# Shaping a nanobody against a RelE/ParE family toxin

The target was a type II toxin-antitoxin system RelE/ParE family toxin from Brevundimonas sp.

Target sequence: MRRIEWSERAADQLEAAMDWYGERNPDYADVLTDRILETLTALATRPIGRPGERDGTFEKRVLRTPYLLIFALDEDELKVLRLFHLSQDRSEWTQGMDEPQA

Starting nanobody, numbered sequentially along the chain: QVQLQESGGGLVQAGGSLRLSCAASGTTSRILTMGWYRQAPGKEREFVATIFISRKTNYADSVKGRFTISRDNAKNTVYLQMNSLKPEDTAVYYCAVGTSRRTRNAGKYDYWGQGTQVTVSS

Structure prediction before any mutation:
């Protein structure tokens, strides 16, 4: 089971999602957060995702949510690079203009 | 299942410093919040400091400016740097970990360490 490391950007994205939904539907904010963390736990055990848009990255939809996890793998670690809402503009990420490890 | 191992407690003179560490192991994929609590004999456990996965921090008023919480997300380790220690800081210090949005509330942590004694002599 790999250790999970959150990039600063991905951690900020999770916190923003929790805050946004927490203000509007706190019960769903709890469920959403649980689903994201459950998906990561499954990936840490068995990293089943599809190749991401940038080399060395992978992506996994968080089922029954509008969120997509972008991550990288090494022998001992899964690094969460981004947490995107599916309606979000990802062009800076896709074009390599975002720092992947930040 | 998350296991927590605290270290760094001990006896120190007033005005001194100590650094506490707490390493989390096991199913660390769900860790969102890490924090420190303390309990002096005959008193209720009280909040000291908490740090979120984003590294945002909160402190009890009694420790602001003297204590600093930090975390190393790659190692799943939380630290508490305690400076300008006072006899009133004498307590057992507990590491705590939250694994849900529900546990972001200070007192609803899912996993607790066994505690480490800090004794500040005058």
């Amino acid at each position: 089971m790999r250790r999970i490391e959150w990039s600063e950007r991905a951690a900020d994205q999770l916190e923003a999602a929790m805050d946004w939904y927490g203000e509007r539907n706190p019960d769903y904010a709890d469920v959403l957060t649980d689903r994201i963390l459950e998906t990561l736990t499954a990936l840490a055990t068995r990293p089943i995702g599809r190749p991401g848009e940038r080399d060395g990255t992978f992506e996994k939809r968080v089922l029954r949510t509008p969120y997509l996890l972008i991550f990288a793998l090494d022998e001992d670690e899964l690094k969460v690079l981004r947490l995107f809402h599916l309606s979000q503009d990802r062009s800076e990420w896709t074009q390599g203009m975002d720092e992947p490890q930040a | 299942q998350v296991q927590l191992q605290e270290s760094g407690g001990g006896l120190v003179q007033a005005g001194g410093s100590l650094r506490l560490s707490c390493a989390a192991s096991g199913t660390t994929s769900r860790i969102l919040t890490m924090g420190w609590y303390r309990q002096a004999p005959g008193k209720e456990r009280e909040f000291v400091a908490t740090i979120f996965i984003s590294r945002k921090t909160n402190y009890a008023d009694s420790v602001k400016g003297r204590f600093t919480i930090s975390r190393d997300n790659a190692k799943n380790t939380v630290y508490l740097q305690m400076n300008s220690l006072k006899p009133e800081d004498t307590a057992v210090y507990y590491c705590a970990v939250g694994t849900s949005r529900r546990t972001r509330n200070a007192g609803k942590y899912d996993y607790w360490g066994q505690g480490t004694q800090v004794t500040v002599s005058s």

None of these binders was made or tested, and all structures and binding effects are computed predictions.

## CDR1 and CDR3 near target D30 and D34

The first candidate carried R30G and S100R, and its predicted interface was better than that of the starting design. Binder R30 had formed a salt bridge with target D34 and rested against L37, which glycine only grazed. Binder S100 had scarcely reached the target, whereas arginine paired with both D30 and D34, plausibly a better place for a positive charge. The pose shifted: the binder's framework lost a hydrogen bond to target R3, while binder L32 and F52 settled against target L14. This candidate became the incumbent.

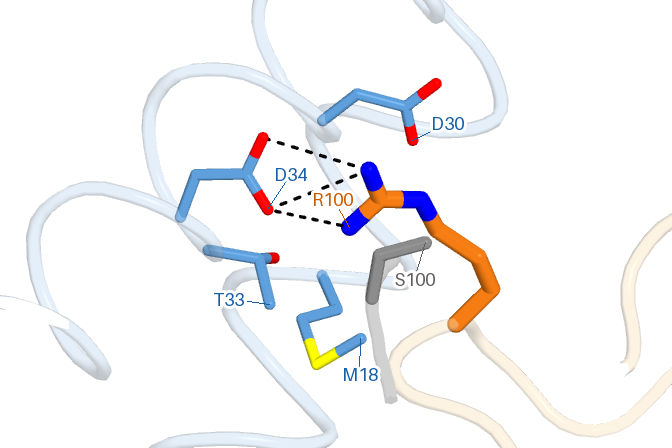
S100R near target D30, T33 and D34, with the old binder laid onto the new pose, the old side chain gray, the new one orange and target residues blue. In every panel, a dashed line is a polar contact in that particular model; the text follows the consensus of the predictions, so the two can differ.

## The loops around target A11, L14 and E15

Next came F52L with R102G, and predicted binding worsened sharply. The ring of binder F52 had covered target L14, E15 and M18, but leucine reached only E15. Glycine also removed the salt bridge from binder R102 to target E15. The cost could not be assigned to either substitution alone, and neither was kept.

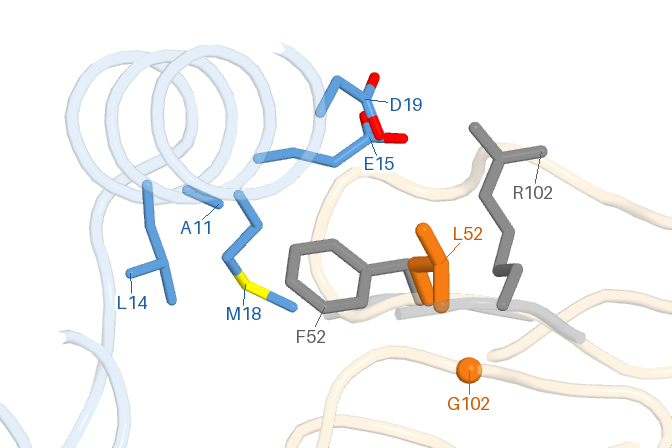
F52L and R102G beside target L14, E15 and M18.

S54A with R55H appeared to leave predicted affinity far lower. Binder S54 had touched target A11 and hydrogen-bonded to E15, while binder R55 had no stable partner. Losing the serine hydroxyl was a possible cause, but the candidate could not be placed reliably on the target, so its contacts were unknown.

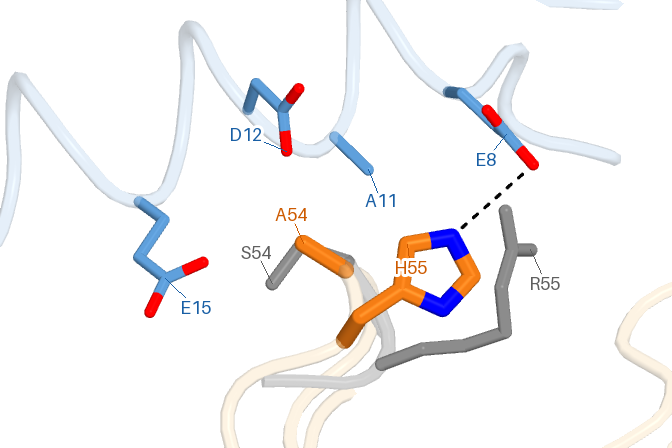
S54A and R55H with target E8, A11 and E15.

Calculations indicated that S54T with R101Y strongly disfavored complex formation. Threonine touched target W6 and A11 but lacked the hydrogen bond to E15, despite retaining a hydroxyl. Tyrosine replaced arginine's salt bridge to target D19 with a hydrogen bond and spread onto A29 and D30. The pose moved, taking binder L32 off target L14 and M18, and the new contacts apparently did not repay these losses.

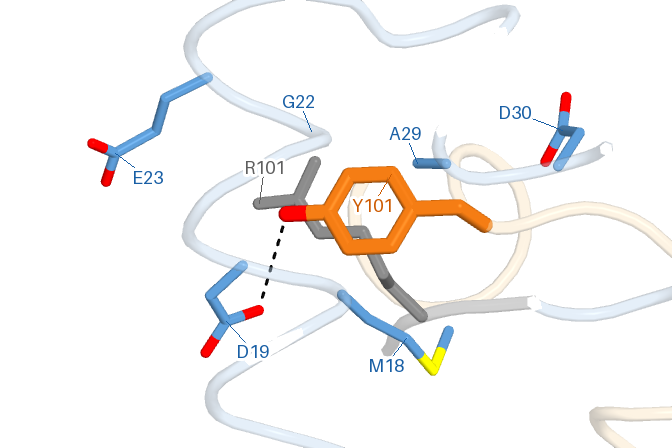
R101Y among target M18, D19, G22, A29 and D30.

For L32I with S54G, the computed verdict was strongly destabilizing for binding. Isoleucine kept leucine's contacts with target M18 and L37 but missed L14, which binder F52 also left. Glycine hydrogen-bonded to target E15 through its backbone but gave up A11. Thinner nonpolar packing was a plausible explanation, and the incumbent stayed.

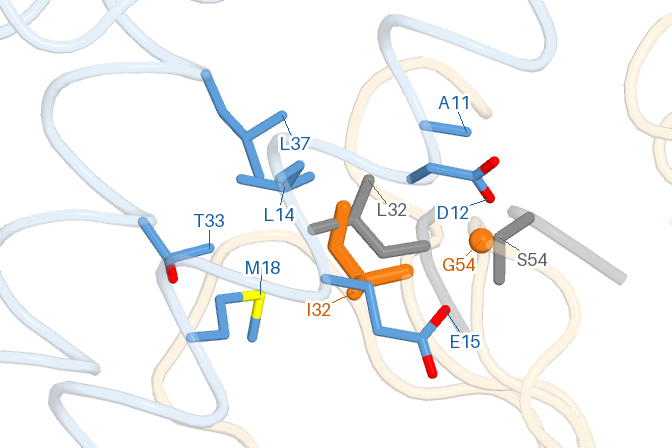
L32I and S54G facing target A11, L14, E15 and L37.

With N58D and R102P, the modelled interface was better than the incumbent's. Binder position 58 made no lasting target contact before or after, and proline gave up arginine's salt bridge to target E15. Elsewhere, binder L32 exchanged target M18 for W6, and binder K56 gained a salt bridge to target D19. The benefit therefore seemed indirect, perhaps from proline restricting the shape of CDR3. Both substitutions entered the incumbent.

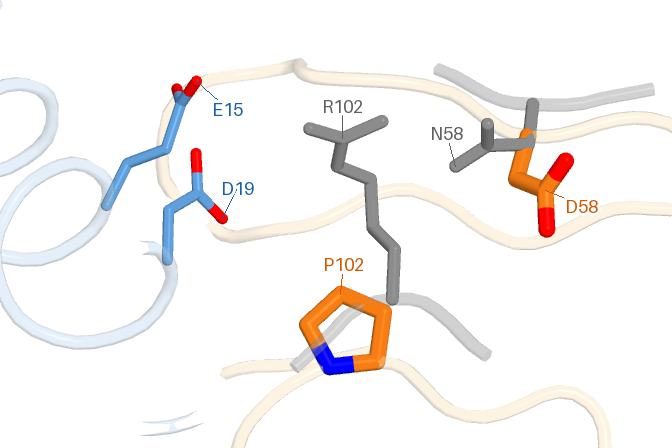
R102P and N58D, shown with target E15 and D19.

## Target I4, W6, L37 and their surroundings

L32S and I53F were tried together, and predicted binding fell steeply. In the incumbent, binder L32 lay against target W6, L14 and L37, and binder I53 also met W6. No dependable pose emerged for the candidate. A small polar serine would be expected to suit this hydrophobic patch poorly, although the bulkier phenylalanine might also have interfered.

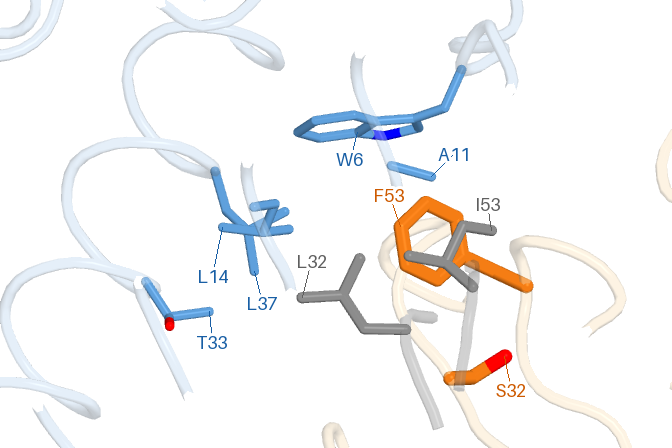
I53F and L32S near target W6, L14 and L37.

S29R with S54A seemed to leave modelled affinity much lower. Arginine preserved serine's contact with target I4 and added M1. Alanine still touched target A11 but lost both the packing and the hydrogen bond at E15. This again suggested a role for binder S54, though a penalty from the arginine could not be excluded.

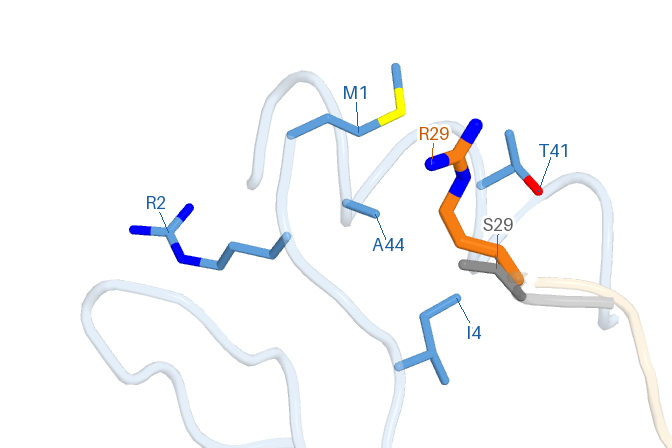
S29R beside target M1 and I4.

According to the calculations, S29W with R101Y disfavored complex formation. Tryptophan extended from target I4 onto M1, L37 and T41. Tyrosine stayed on target M18, touched E15 and hydrogen-bonded to D19, but lost arginine's salt bridge to D30, an acid that binder K108 picked up. The contacts did not readily explain the decline, a reminder that wider coverage need not improve a design.

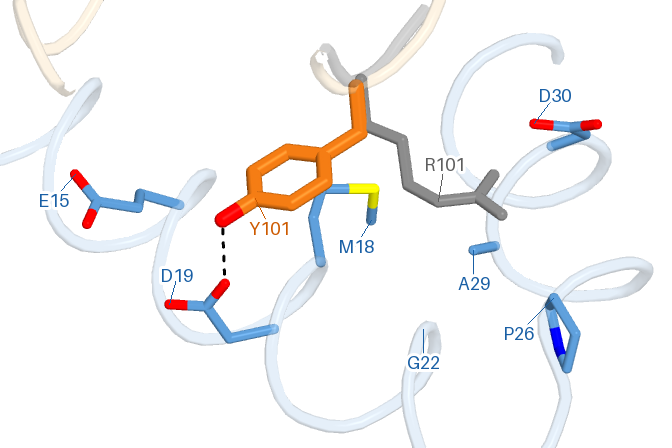
R101Y with target E15, M18, D19 and D30.

The predicted verdict on S29D with G30Q was roughly neutral for binding. Aspartate sat against target I4 as serine had. Glutamine made fuller contact with target L37 than glycine and added a hydrogen bond to T41, while binder L32 slipped off target W6. Gains and losses may have cancelled, and the incumbent was retained.

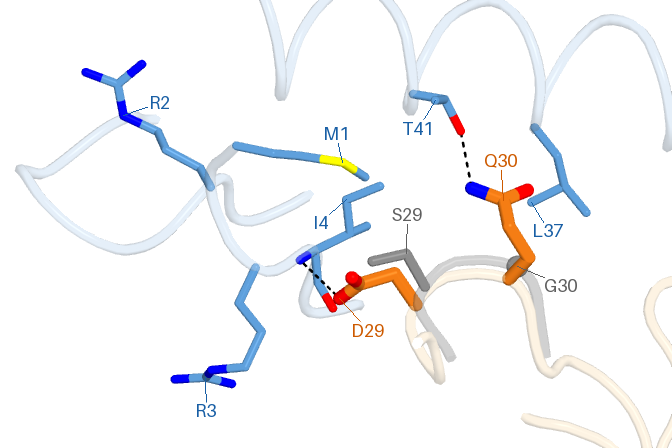
S29D and G30Q near target I4, L37 and T41.

The interface computed for L32G with R101Y was far worse than the incumbent's. Glycine removed the side chain that had spanned target W6, L14 and L37, and tyrosine removed a charge that had paired with target D30. The pose was too uncertain to interpret, but an uncovered hydrophobic patch was a reasonable suspect.

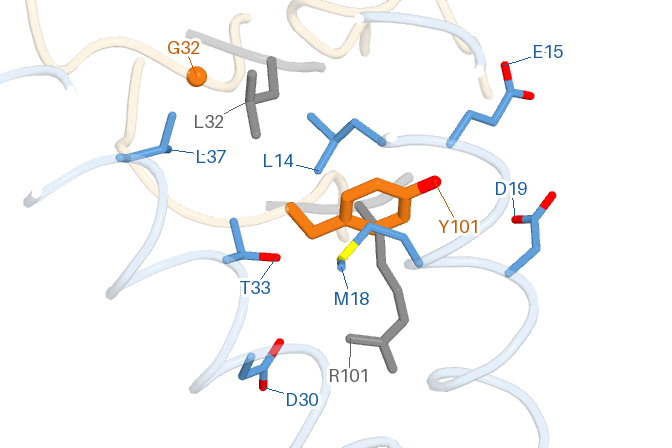
R101Y and L32G with target L14, M18, D30 and L37.

When G30E and L32F were combined, predicted binding worsened greatly. Glutamate, like glycine, only brushed target L37. Phenylalanine retained target W6, L14 and L37 and added M18 and T33, so lost contacts did not account for the result. The ring may have fitted awkwardly, or the new negative charge may have been unwelcome on this acidic face.

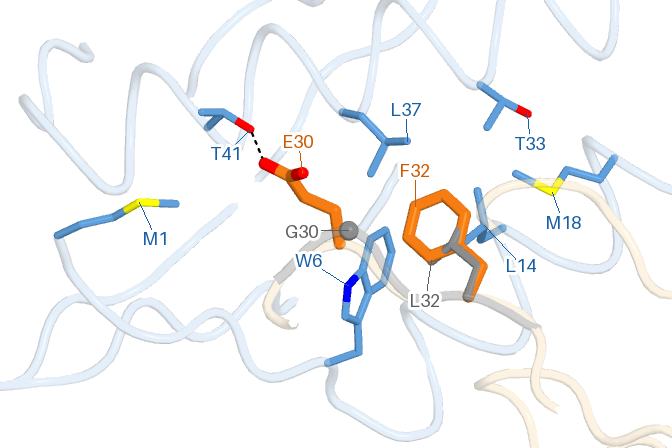
L32F and G30E among target W6, L14, M18, T33 and L37.

## CDR2 and CDR3 along target M18, D30 and T33

F52L with R100G appeared to leave predicted affinity about where it was. Leucine stayed on target E15 and traded L14 for M18. Glycine gave up the salt bridges to target D30 and D34, while binder R101 gained a hydrogen bond to the backbone of target P26. The contacts did not make clear why so much could be surrendered, but in this pairing F52 and R100 were replaceable. The incumbent kept both.

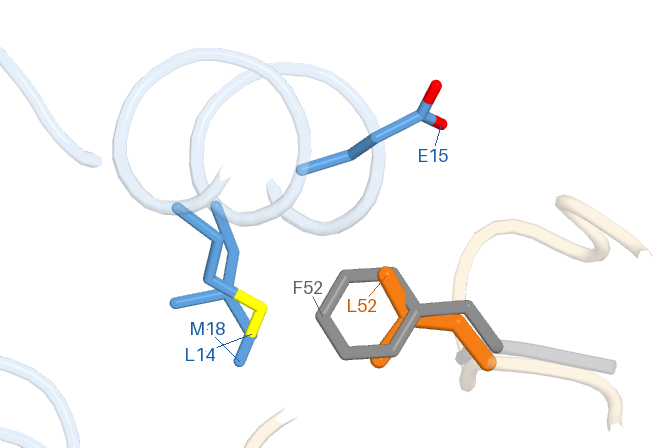
F52L against target L14, E15 and M18.

Calculations indicated that T99S with R101G favored complex formation. Threonine had only skimmed target T33 and L37, whereas serine made a backbone hydrogen bond to T33. Glycine lost arginine's salt bridge to target D30 and most of its contact with M18. However, binder R100 gained hydrogen bonds to target T33 and the backbone of D30, and binder L32 also reached T33. The smaller side chains may have let CDR3 settle closer to the helix. This candidate became the incumbent.

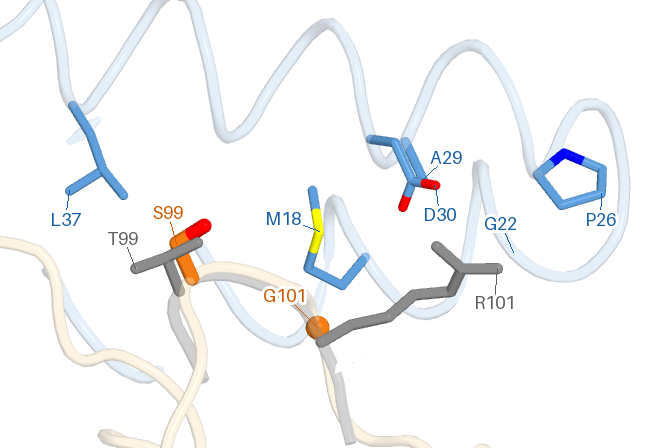
R101G and T99S near target M18, D30 and L37.

## CDR2 against target W6, A11 and E15

For I53L with K56R, the modelled verdict was destabilizing for binding. Leucine kept target W6 and added A11, and arginine formed salt bridges with target E15 and D19, where lysine had bridged only to D19. Yet binder L32 lost target W6 and T33, and binder S99 lost its hydrogen bond to T33. Local gains in CDR2 seemed to come at the expense of the other loops.

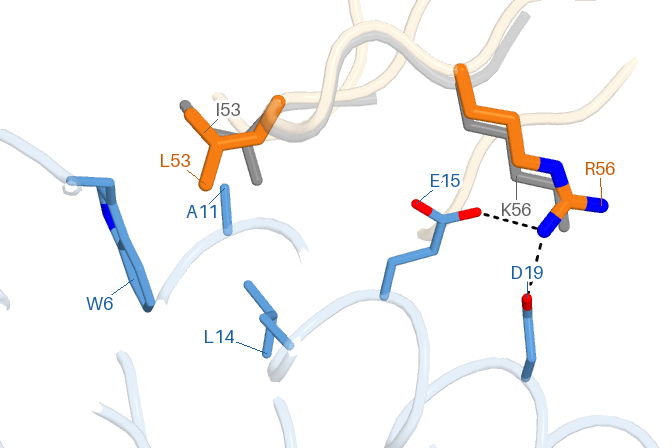
I53L and K56R with target W6, A11, E15 and D19.

With F52L and I53A, the predicted interface was much poorer than the incumbent's. Binder F52 had lain on target L14 and E15, and binder I53 on target W6. The candidate yielded no trustworthy bound arrangement. Because F52L had been tolerated in one earlier pairing, suspicion leaned toward the shortened side chain at position 53, though its effect was not isolated.

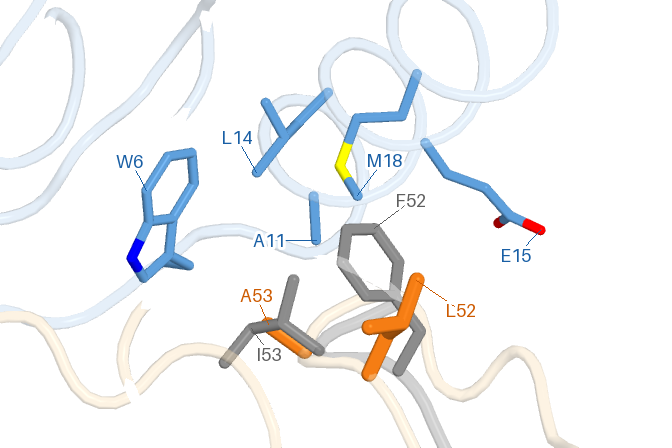
F52L and I53A beside target W6, L14 and E15.

S29E with S54T seemed to leave computed affinity far lower. Binder S29 had touched target I4, while binder S54 had fitted against target A11 and E15 and hydrogen-bonded to the latter. The new contacts could not be modelled with confidence. Since a candidate with an acid at binder position 29 had been neutral, threonine's extra methyl group was perhaps the likelier problem.

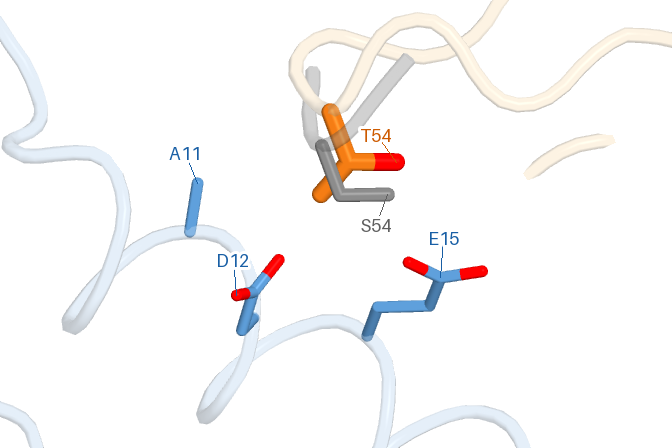
S54T near target A11, D12 and E15.

## The whole interface

The best design was the incumbent established by T99S and R101G, which also carried R30G, S100R, N58D and R102P. It was predicted to bind far better than the starting nanobody, and its interface was modelled with confidence.

Final sequence: QVQLQESGGGLVQAGGSLRLSCAASGTTSGILTMGWYRQAPGKEREFVATIFISRKTDYADSVKGRFTISRDNAKNTVYLQMNSLKPEDTAVYYCAVGSRGPTRNAGKYDYWGQGTQVTVSS

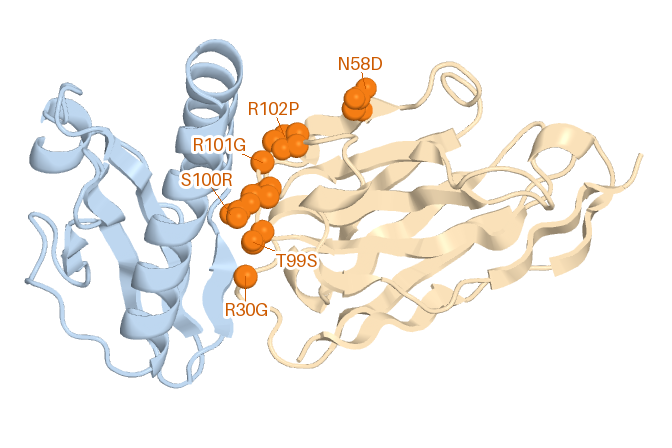
The whole final complex, with the target pale blue, the binder pale orange and side chains that differ from the start as orange spheres.

The predictions favored a hydrophobic center of moderately sized side chains. Binder L32 spanned target W6, L14, T33 and L37, supported by binder I53 on target W6 and binder F52 on target L14 and E15. Beside them, they favored a small hydrogen-bonding residue, binder S54, against target A11 and E15. At the edge, binder S29 touched target I4.

Around that center, the favored design met target acids with positive side chains: binder K56 with target D19, binder R100 with target D30 and D34, and binder K108 with target D30. More arginine was not always better, since each improvement removed one. CDR3 fared best with R100 set among compact residues, S99, G101 and P102, and with S99 hydrogen-bonded to target T33.

Substitutions always came in pairs, so these preferences remained inferences. Still, every candidate that altered binder L32, I53 or S54, or placed tyrosine at 101, was predicted to bind worse. The predictions argued for avoiding those changes, and for preserving the central packing over adding contacts around it.